# Designing a nanobody against a bacterial DUF1905 domain

The target is a DUF1905 domain-containing protein from Bacteria, and the binder is a nanobody, a single antibody domain that grips mainly with three loops called CDR1, CDR2 and CDR3. Everything below, structures and outcomes alike, was computed; nothing was measured in a laboratory, and whether any of these designs really binds is unknown.

Target sequence: MSQIGVNFKPGDKVIWWKRIPGGDYVYPVAAVVIALTAKRIKIQGDDDGEIVIRFVPPESLQKRESI

Starting nanobody: QVQLVESGGGLVQPGGSLRLSCAASGSISSLLLIGWYRQAPGEQRESVASMTNRGRTMYADSVKGRFTISRDNAKNTVALQMNSLKPEDTAVYYCHAVRLESDRTVHYWGQGTQVTVSS

Computed backbone of the complex, before any changes:
Amino acid sequence: MSQIGVNFKPGDKVIWWKRIPGGDYVYPVAAVVIALTAKRIKIQGDDDGEIVIRFVPPESLQKRESI
Amino acid sequence: QVQLVESGGGLVQPGGSLRLSCAASGSISSLLLIGWYRQAPGEQRESVASMTNRGRTMYADSVKGRFTISRDNAKNTVALQMNSLKPEDTAVYYCHAVRLESDRTVHYWGQGTQVTVSS
Repeated sequence: MSQIGVNFKPGDKVIWWKRIPGGDYVYPVAAVVIALTAKRIKIQGDDDGEIVIRFVPPESLQKRESI
Repeated sequence: QVQLVESGGGLVQPGGSLRLSCAASGSISSLLLIGWYRQAPGEQRESVASMTNRGRTMYADSVKGRFTISRDNAKNTVALQMNSLKPEDTAVYYCHAVRLESDRTVHYWGQGTQVTVSS
């Protein structure tokens, strides 16, 4: 919990590097952190025009402010 | 507001090599990802290789060890070196990029270049 969520908080603007089946391919989705859970981060993102809510591993997220 | 133009496709014998190039122009400073997809007749378009804005490269399992993606920052181009080509690599290859625009990702596609691997 505390170790996983130390770098993220609700409201953070992030890039979700979404994993695509069939390899190590990742695909960037613009998202916002909604909440933290024990092992995952709840985000809301815009996946090619579709609003999605997902629980994702912290290592799949990158803060957009560093871009 | 991003234009992608592919080149380098053609006809090659099995075991041969080709080098594809994608020239990107327009508002390219905020690209998150650039890479290559391919589509064979009657099949879905599939990711082949890509590179993130931090330099991470990614490959489809079917091309690992044979294809190499590289970037020429001076010319704003991304290349795909394709070695040990097989008939199953025959497809239209598309350059693809993802740009961050405000709070959305936007996808750009080139027109495609044909690669044919045949005796």

Residues are numbered sequentially along each chain, not by an antibody scheme.

## How the starting design sits

The nanobody lies across a strand surface on the target that is mostly greasy and aromatic, with charges around it. In CDR1, L32 nestles among the target's I15, W17, P28 and I67, while L33 rests on P28. In CDR2, S50 and M58 meet the target's Y25, M58 also reaches V26, T52 touches W17 and R54 lies along Q62. Framework residue K64 pairs with the target's D24.

CDR3 covers the other side. V98 touches the target's P28, and L100 sits against I15 and R64. D103 forms salt bridges with K13 and R64, R104 forms one with D46, T105 leans on V29, and H107 both stacks against and hydrogen-bonds to Y27.

Each round below changed one or two residues in the best design so far, the template.

## CDR1 and the CDR3 tip

Round 1 combined L33→W in CDR1 with T105→I in CDR3. The pair is predicted to weaken binding, so the template stayed as it was. Before the change, L33 touched the target's P28 and T105 touched V29. Afterward the model could not place either new side chain reliably, leaving no contacts to interpret. Tryptophan's extra bulk may have been hard to fit, but the two mutations cannot be separated.

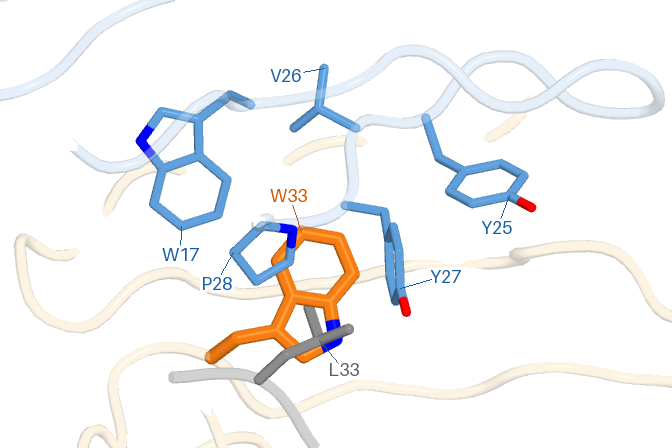
L33→W, with the old side chain in gray, the new one in orange and the target's W17, Y25, V26, Y27 and P28 in blue. The close-ups each come from a single predicted structure, whose polar contacts are dashed; the text follows the consensus of the predictions, so the two can differ.

Round 2 paired L33→Y with D103→I in CDR3. This version scores below the template in predicted binding and was set aside. Again the new residues had no dependable placement. What was given up is clearer: D103 had formed salt bridges with the target's K13 and R64, and isoleucine has no charge with which to replace them. That probably hurt, though L33→Y may have contributed too.

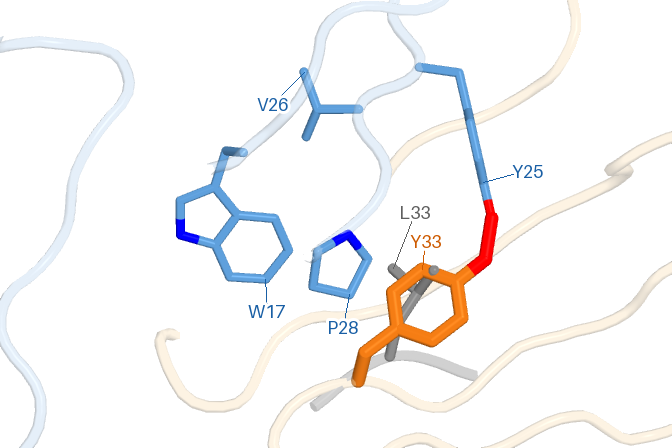
L33→Y, shown with the target's W17, Y25, V26 and P28.

Round 3 made one mutation, T105→Q. Predicted binding is essentially unchanged, and the template was kept. T105 had touched the target's V29; Q105 instead used its side chain to hydrogen-bond to the backbone of D46, while the binder's H107 picked up a hydrogen bond to D48. A polar contact seems to have replaced a small greasy one, with no net gain in the prediction.

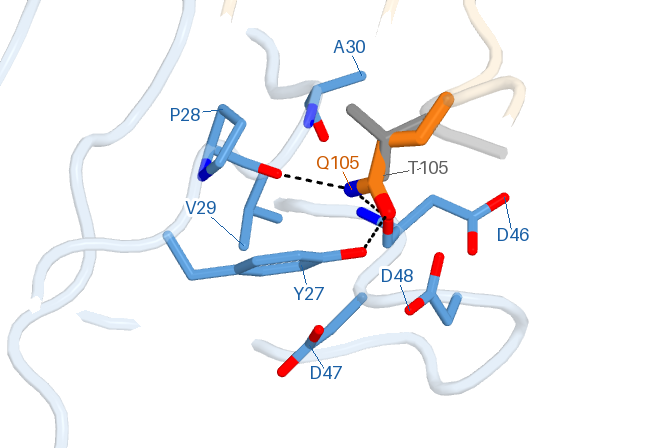
T105→Q, shown with the target's Y27, P28, V29, A30, D46, D47 and D48.

## CDR2 beside Y25, and CDR3 at Y27

Round 4 tested M58→V in CDR2. The mutant is expected to be a stronger binder, and it became the new template. M58 had rested on the target's Y25 and V26; V58 kept Y25 but exchanged V26 for D24. Nearby, the backbone of the binder's D61 gained a hydrogen bond with the backbone of G22. Valine is shorter and less flexible than methionine, which may suit this spot better.

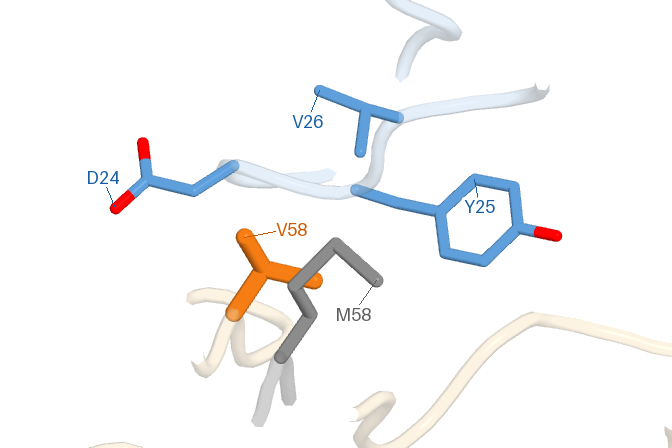
M58→V, shown with the target's D24, Y25 and V26.

Round 5 moved to CDR3 with H107→D. The prediction puts it level with the template, which therefore did not change. H107 had both hydrogen-bonded to the target's Y27 and lain against it, and D107 did the same. The binder's V98 also came into contact with Y27. With the main contacts preserved, a flat result is unsurprising, even though the side chain now carries a negative charge.

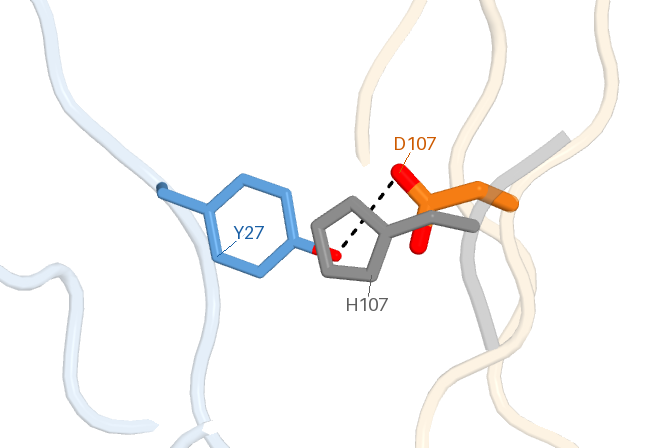
H107→D, shown with the target's Y27.

Round 6 tried S50→P in CDR2. Predicted binding is about the same, so the template carried on unaltered. S50 had only grazed the target's Y25, whereas P50 rested on V26. In exchange, the binder's V58 lost its contact with Y25, and D61 lost its backbone hydrogen bond with G22. The new greasy contact and these losses may roughly cancel.

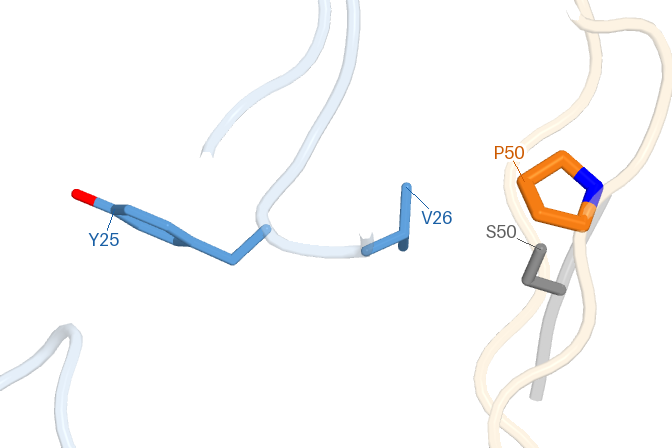
S50→P, shown with the target's Y25 and V26.

Round 7 changed two CDR2 residues, S50→G and R54→Y. The double mutant is predicted to bind far more tightly, and it became the template. G50 still made only slight contact with the target's Y25. The visible change was at position 54, where R54 had lain along Q62 and Y54 now sat on I4 and W17. An aromatic ring is a natural partner for such greasy neighbors. The binder's L33 also reached Y25, and the backbone of Y59 hydrogen-bonded to D24. Since the mutations came together, the large gain belongs to the pair.

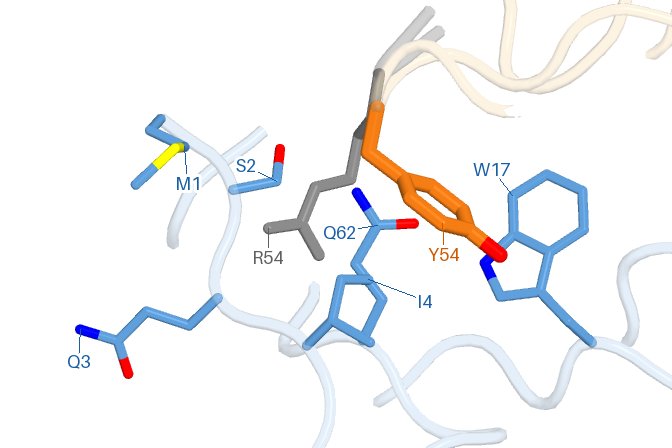
R54→Y, shown with the target's M1, S2, Q3, I4, W17 and Q62.

## Positions 54 and 58, with their CDR3 partners

Round 8 combined Y54→F with V58→L. Predicted binding did not move appreciably, and the template held. F54 kept its contact with the target's W17 but lost I4. L58 kept D24 and Y25 and added V26, and the binder's T105 now touched P28. Phenylalanine differs from tyrosine only by lacking the hydroxyl, so retaining the ring may be what mattered at 54, although a change at 58 could have masked a cost.

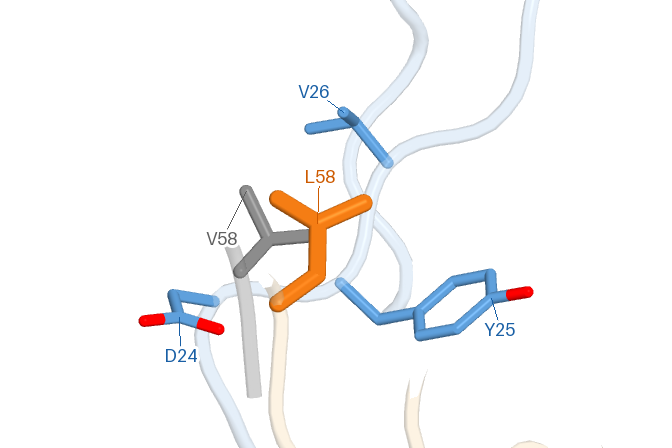
V58→L, shown with the target's D24, Y25 and V26.

Round 9 set Y54→I alongside V58→Y. This pair is predicted to bind far more weakly, and the template was retained. I54 had no lasting contact with the target, so both I4 and W17 were lost there. Y58, by contrast, touched D24, Y25 and V26, one residue more than V58 had. The lost aromatic ring at 54 is the likelier culprit, but Y58 cannot be cleared.

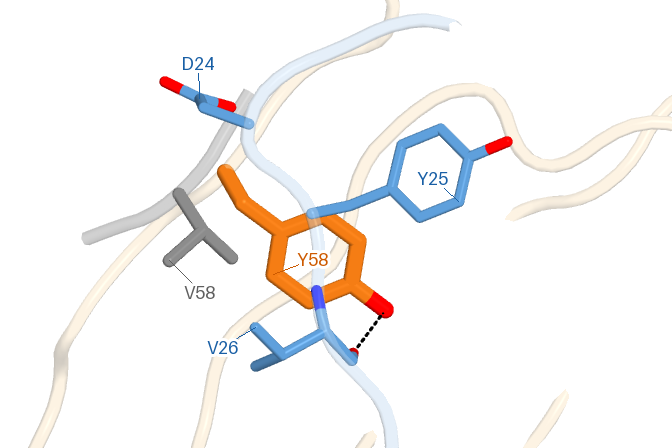
V58→Y, shown with the target's D24, Y25 and V26.

Round 10 joined V58→M, which restored the starting residue, with H107→N. The result scores about level with the template, which was not replaced. M58 touched the target's V26 as well as D24 and Y25. H107 had been resting on Y27, and N107 hydrogen-bonded to it instead. Elsewhere in the binder, R56 gained contact with V26 and a side-chain hydrogen bond to the backbone of D24, and V98 reached Y27. So many added contacts without a predicted gain suggest a hidden cost, which the contacts do not reveal.

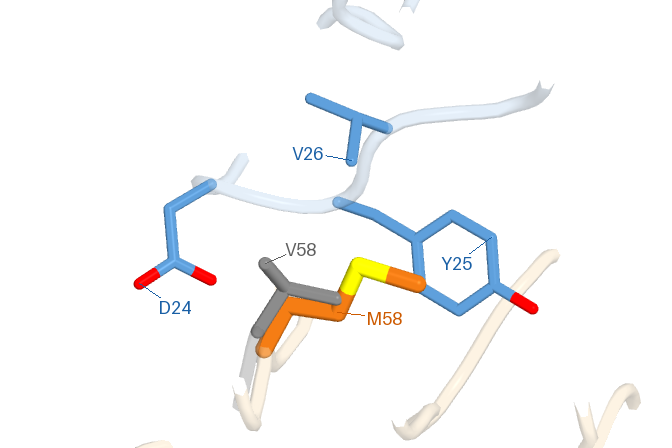
V58→M, shown with the target's D24, Y25 and V26.

Round 11 brought together Y54→F and D103→L. It is expected to be a weaker binder, and the template remained in place. F54 again kept W17 and lost I4. L103 still touched the target's K13, but an uncharged side chain cannot form the salt bridges that D103 made with K13 and R64. Because Y54→F had been part of a neutral pair in round 8, the loss of charge at 103 is the more probable cause.

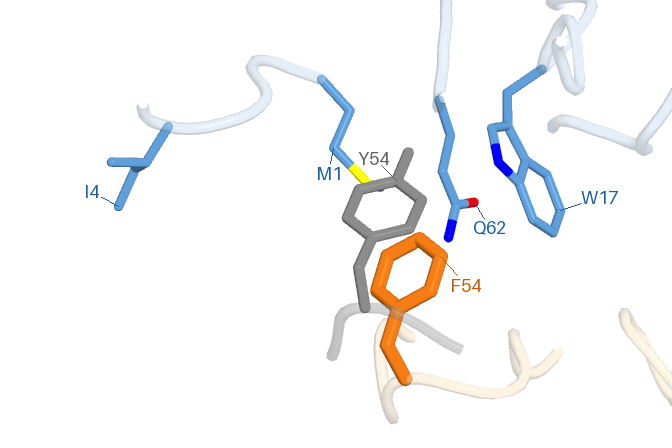
Y54→F, shown with the target's M1, I4, W17 and Q62.

## Y59 and the two CDR1 leucines

Round 12 made the single mutation Y59→S in CDR2. Predicted binding is unchanged, and so was the template. Y59 had met the target's D24 through backbone hydrogen bonds, and S59 kept them all. Because the side chain was not making these contacts, it is reasonable that shrinking it had little effect.

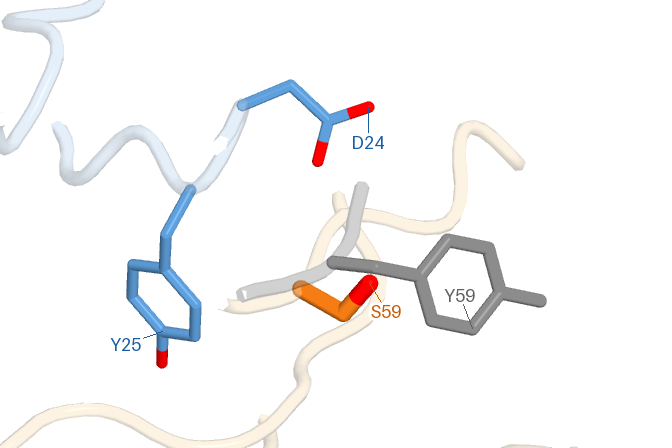
Y59→S, shown with the target's D24 and Y25.

Round 13 coupled L32→E in CDR1 with V58→M. The combination is predicted to weaken binding, so it was not carried forward. L32 had been touching the target's I15, W17 and P28; E32 kept only P28. A negative charge is a poor match for that greasy surface, which may explain much of the drop. Some CDR3 contacts shifted as well, with L100 trading R64 for P28, and V58→M may have added its own penalty.

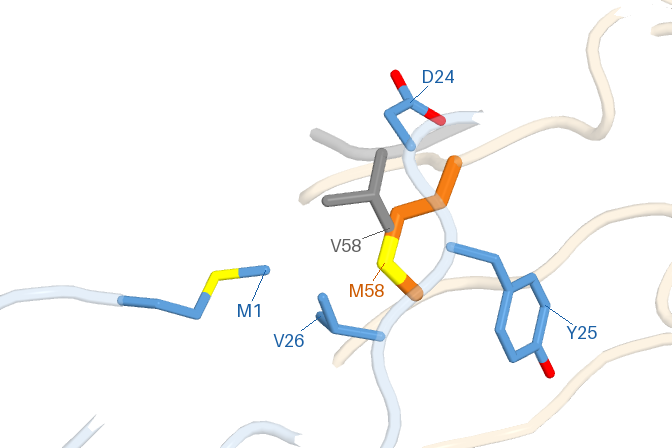
V58→M, shown with the target's M1, D24, Y25 and V26.

Round 14 tested L33→F by itself. The mutant scores below the template in predicted binding, and the template stood. Yet F33 kept all of L33's partners on the target, W17, Y25 and P28, and added V26. The contacts therefore do not explain the result. A strained fit around the larger ring is possible, but nothing here shows it directly.

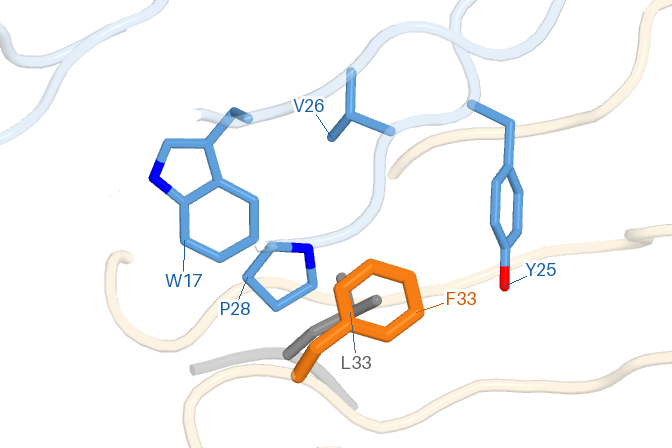
L33→F, shown with the target's W17, Y25, V26 and P28.

## Position 50 under the microscope

Round 15 replaced the small residue at the center of this patch, G50→L. It is predicted to bind far more weakly, and the template was kept. L50 gained contact with the target's V26, but three binder residues, L33, Y37 and S47, all lost Y25. The likely reason is size: the leucine side chain seems to take room that the neighbors need to reach that tyrosine.

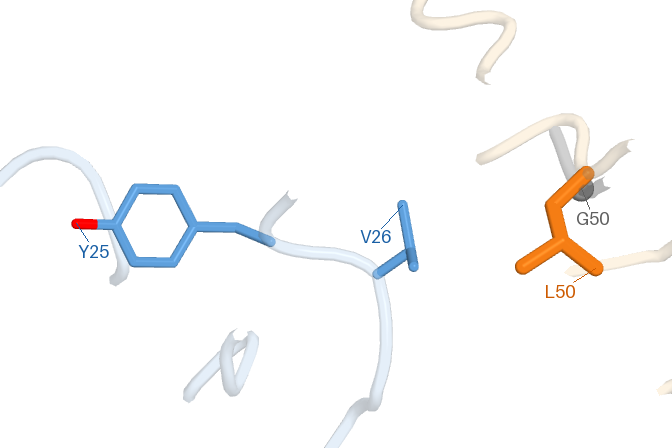
G50→L, shown with the target's Y25 and V26.

Round 16 put an aromatic ring at the same place, G50→F. Predicted binding is reduced, though less severely than with leucine, and the template did not change. F50 itself touched both Y25 and V26. Even so, L33 and Y37 lost Y25, and Y59 lost its backbone-to-backbone hydrogen bond with D24. One residue's new contacts apparently did not repay what its neighbors gave up.

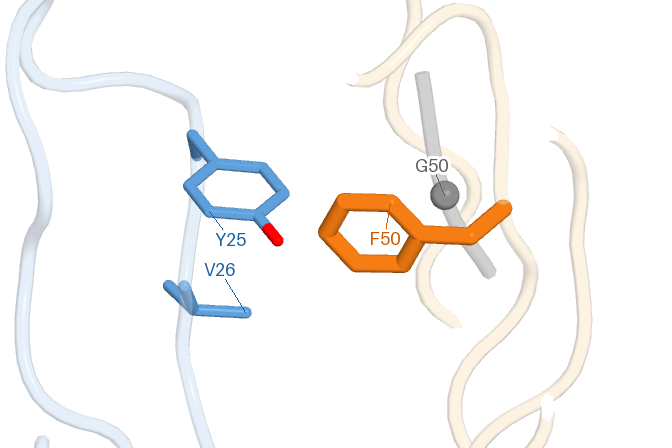
G50→F, shown with the target's Y25 and V26.

Round 17 introduced a long, charged side chain, G50→R. The prediction is much weaker binding, and the template survived. R50 lay against V26, and there were polar gains nearby: Y54's side chain hydrogen-bonded to the backbone of Y25, and R56 formed a salt bridge with D24. But L33 lost both Y25 and P28, and Y37 lost Y25. Bulk again seems to be the problem.

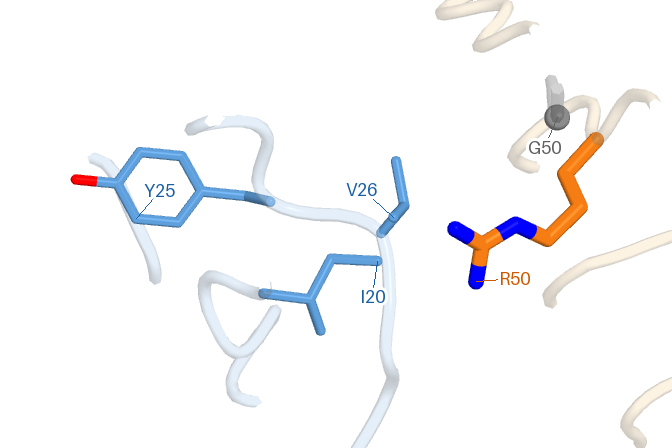
G50→R, shown with the target's I20, Y25 and V26.

## Y27 and the outer contacts

Round 18 tried H107→N without a partner. It is predicted to strengthen binding and became the new template. N107 replaced H107's contact with the face of the target's Y27 by a hydrogen bond, while the binder's H96 and V98 both moved onto Y27. R56 also gained a side-chain hydrogen bond to the backbone of D24. A smaller polar residue may leave more room around Y27. Round 10 had the same mutation plus V58→M and showed no gain, which suggests that methionine at 58 cancels the benefit.

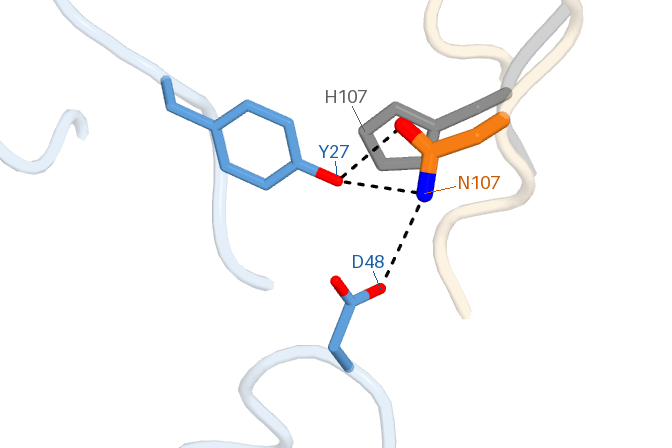
H107→N, shown with the target's Y27 and D48.

Round 19 combined L32→I with R104→G. The pair is predicted to bind far more weakly, leaving the template in place. I32 touched the same three target residues as L32: I15, W17 and P28. R104 had made only light contact with A30 and D46, and G104 kept just a trace of A30. Losing a positive charge near D46 may matter, but the wider damage was in CDR2, where N53 lost its hydrogen bond to Q62, Y54 lost I4 and R56 lost D24. The contacts do not show which mutation set this off.

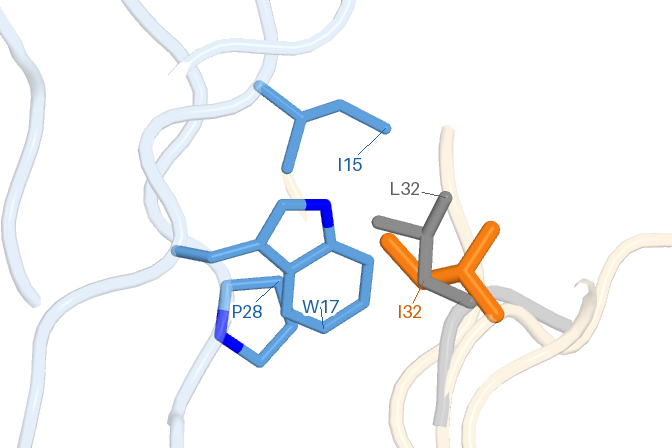
L32→I, shown with the target's I15, W17 and P28.

## The final design

The best design overall is the one from round 18. It differs from the start by M58→V, S50→G, R54→Y and H107→N, and it is predicted to bind far more tightly than the starting nanobody.

Final nanobody: QVQLVESGGGLVQPGGSLRLSCAASGSISSLLLIGWYRQAPGEQRESVAGMTNYGRTVYADSVKGRFTISRDNAKNTVALQMNSLKPEDTAVYYCHAVRLESDRTVNYWGQGTQVTVSS

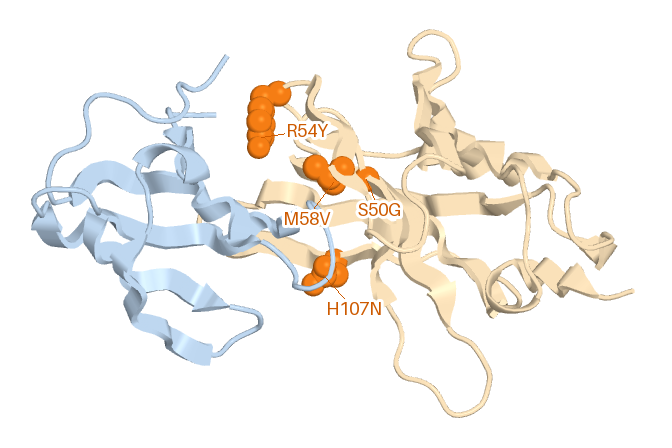
The whole final complex, with the target in pale blue, the binder in pale orange and the side chains that differ from the start as orange spheres.

## What this target wants from a binder

The predictions favor a greasy center. Leucine at 32 covers the target's I15, W17 and P28, and the one acidic replacement, tested alongside another change, did poorly. Leucine at 33 reaches W17, Y25 and P28; tryptophan, tyrosine and phenylalanine there all came out weaker, though only phenylalanine was tested alone.

Around Y25, they favor restraint. In the improved template, glycine at 50 outperformed leucine, phenylalanine and arginine, apparently because it lets L33 and Y37 reach the tyrosine. At 58, valine looks preferable to methionine; leucine was neutral in a pair, and tyrosine remains unresolved. At 54, an aromatic side chain suits I4 and W17. Tyrosine was part of the largest gain, phenylalanine was tolerated in one pair, and isoleucine appeared in a pair that failed badly.

At the edges, charge and polarity count. Aspartate at 103 answers K13 and R64, and both greasy replacements accompanied weaker predictions. K64 and R56 suit the acidic D24, though neither was varied. Arginine at 104 is best kept near D46, with the caution that its loss was never tested alone. Asparagine at 107 is favored beside Y27, while aspartate was neutral in an earlier template.

Some positions are forgiving. Position 59 works through its backbone and accepted serine, and 105 accepted glutamine. The main things to avoid are bulk at 50, a negative charge at 32 and the loss of the one at 103. The broader lesson is that a mutation's own new contacts can mislead: check what its neighbors lose.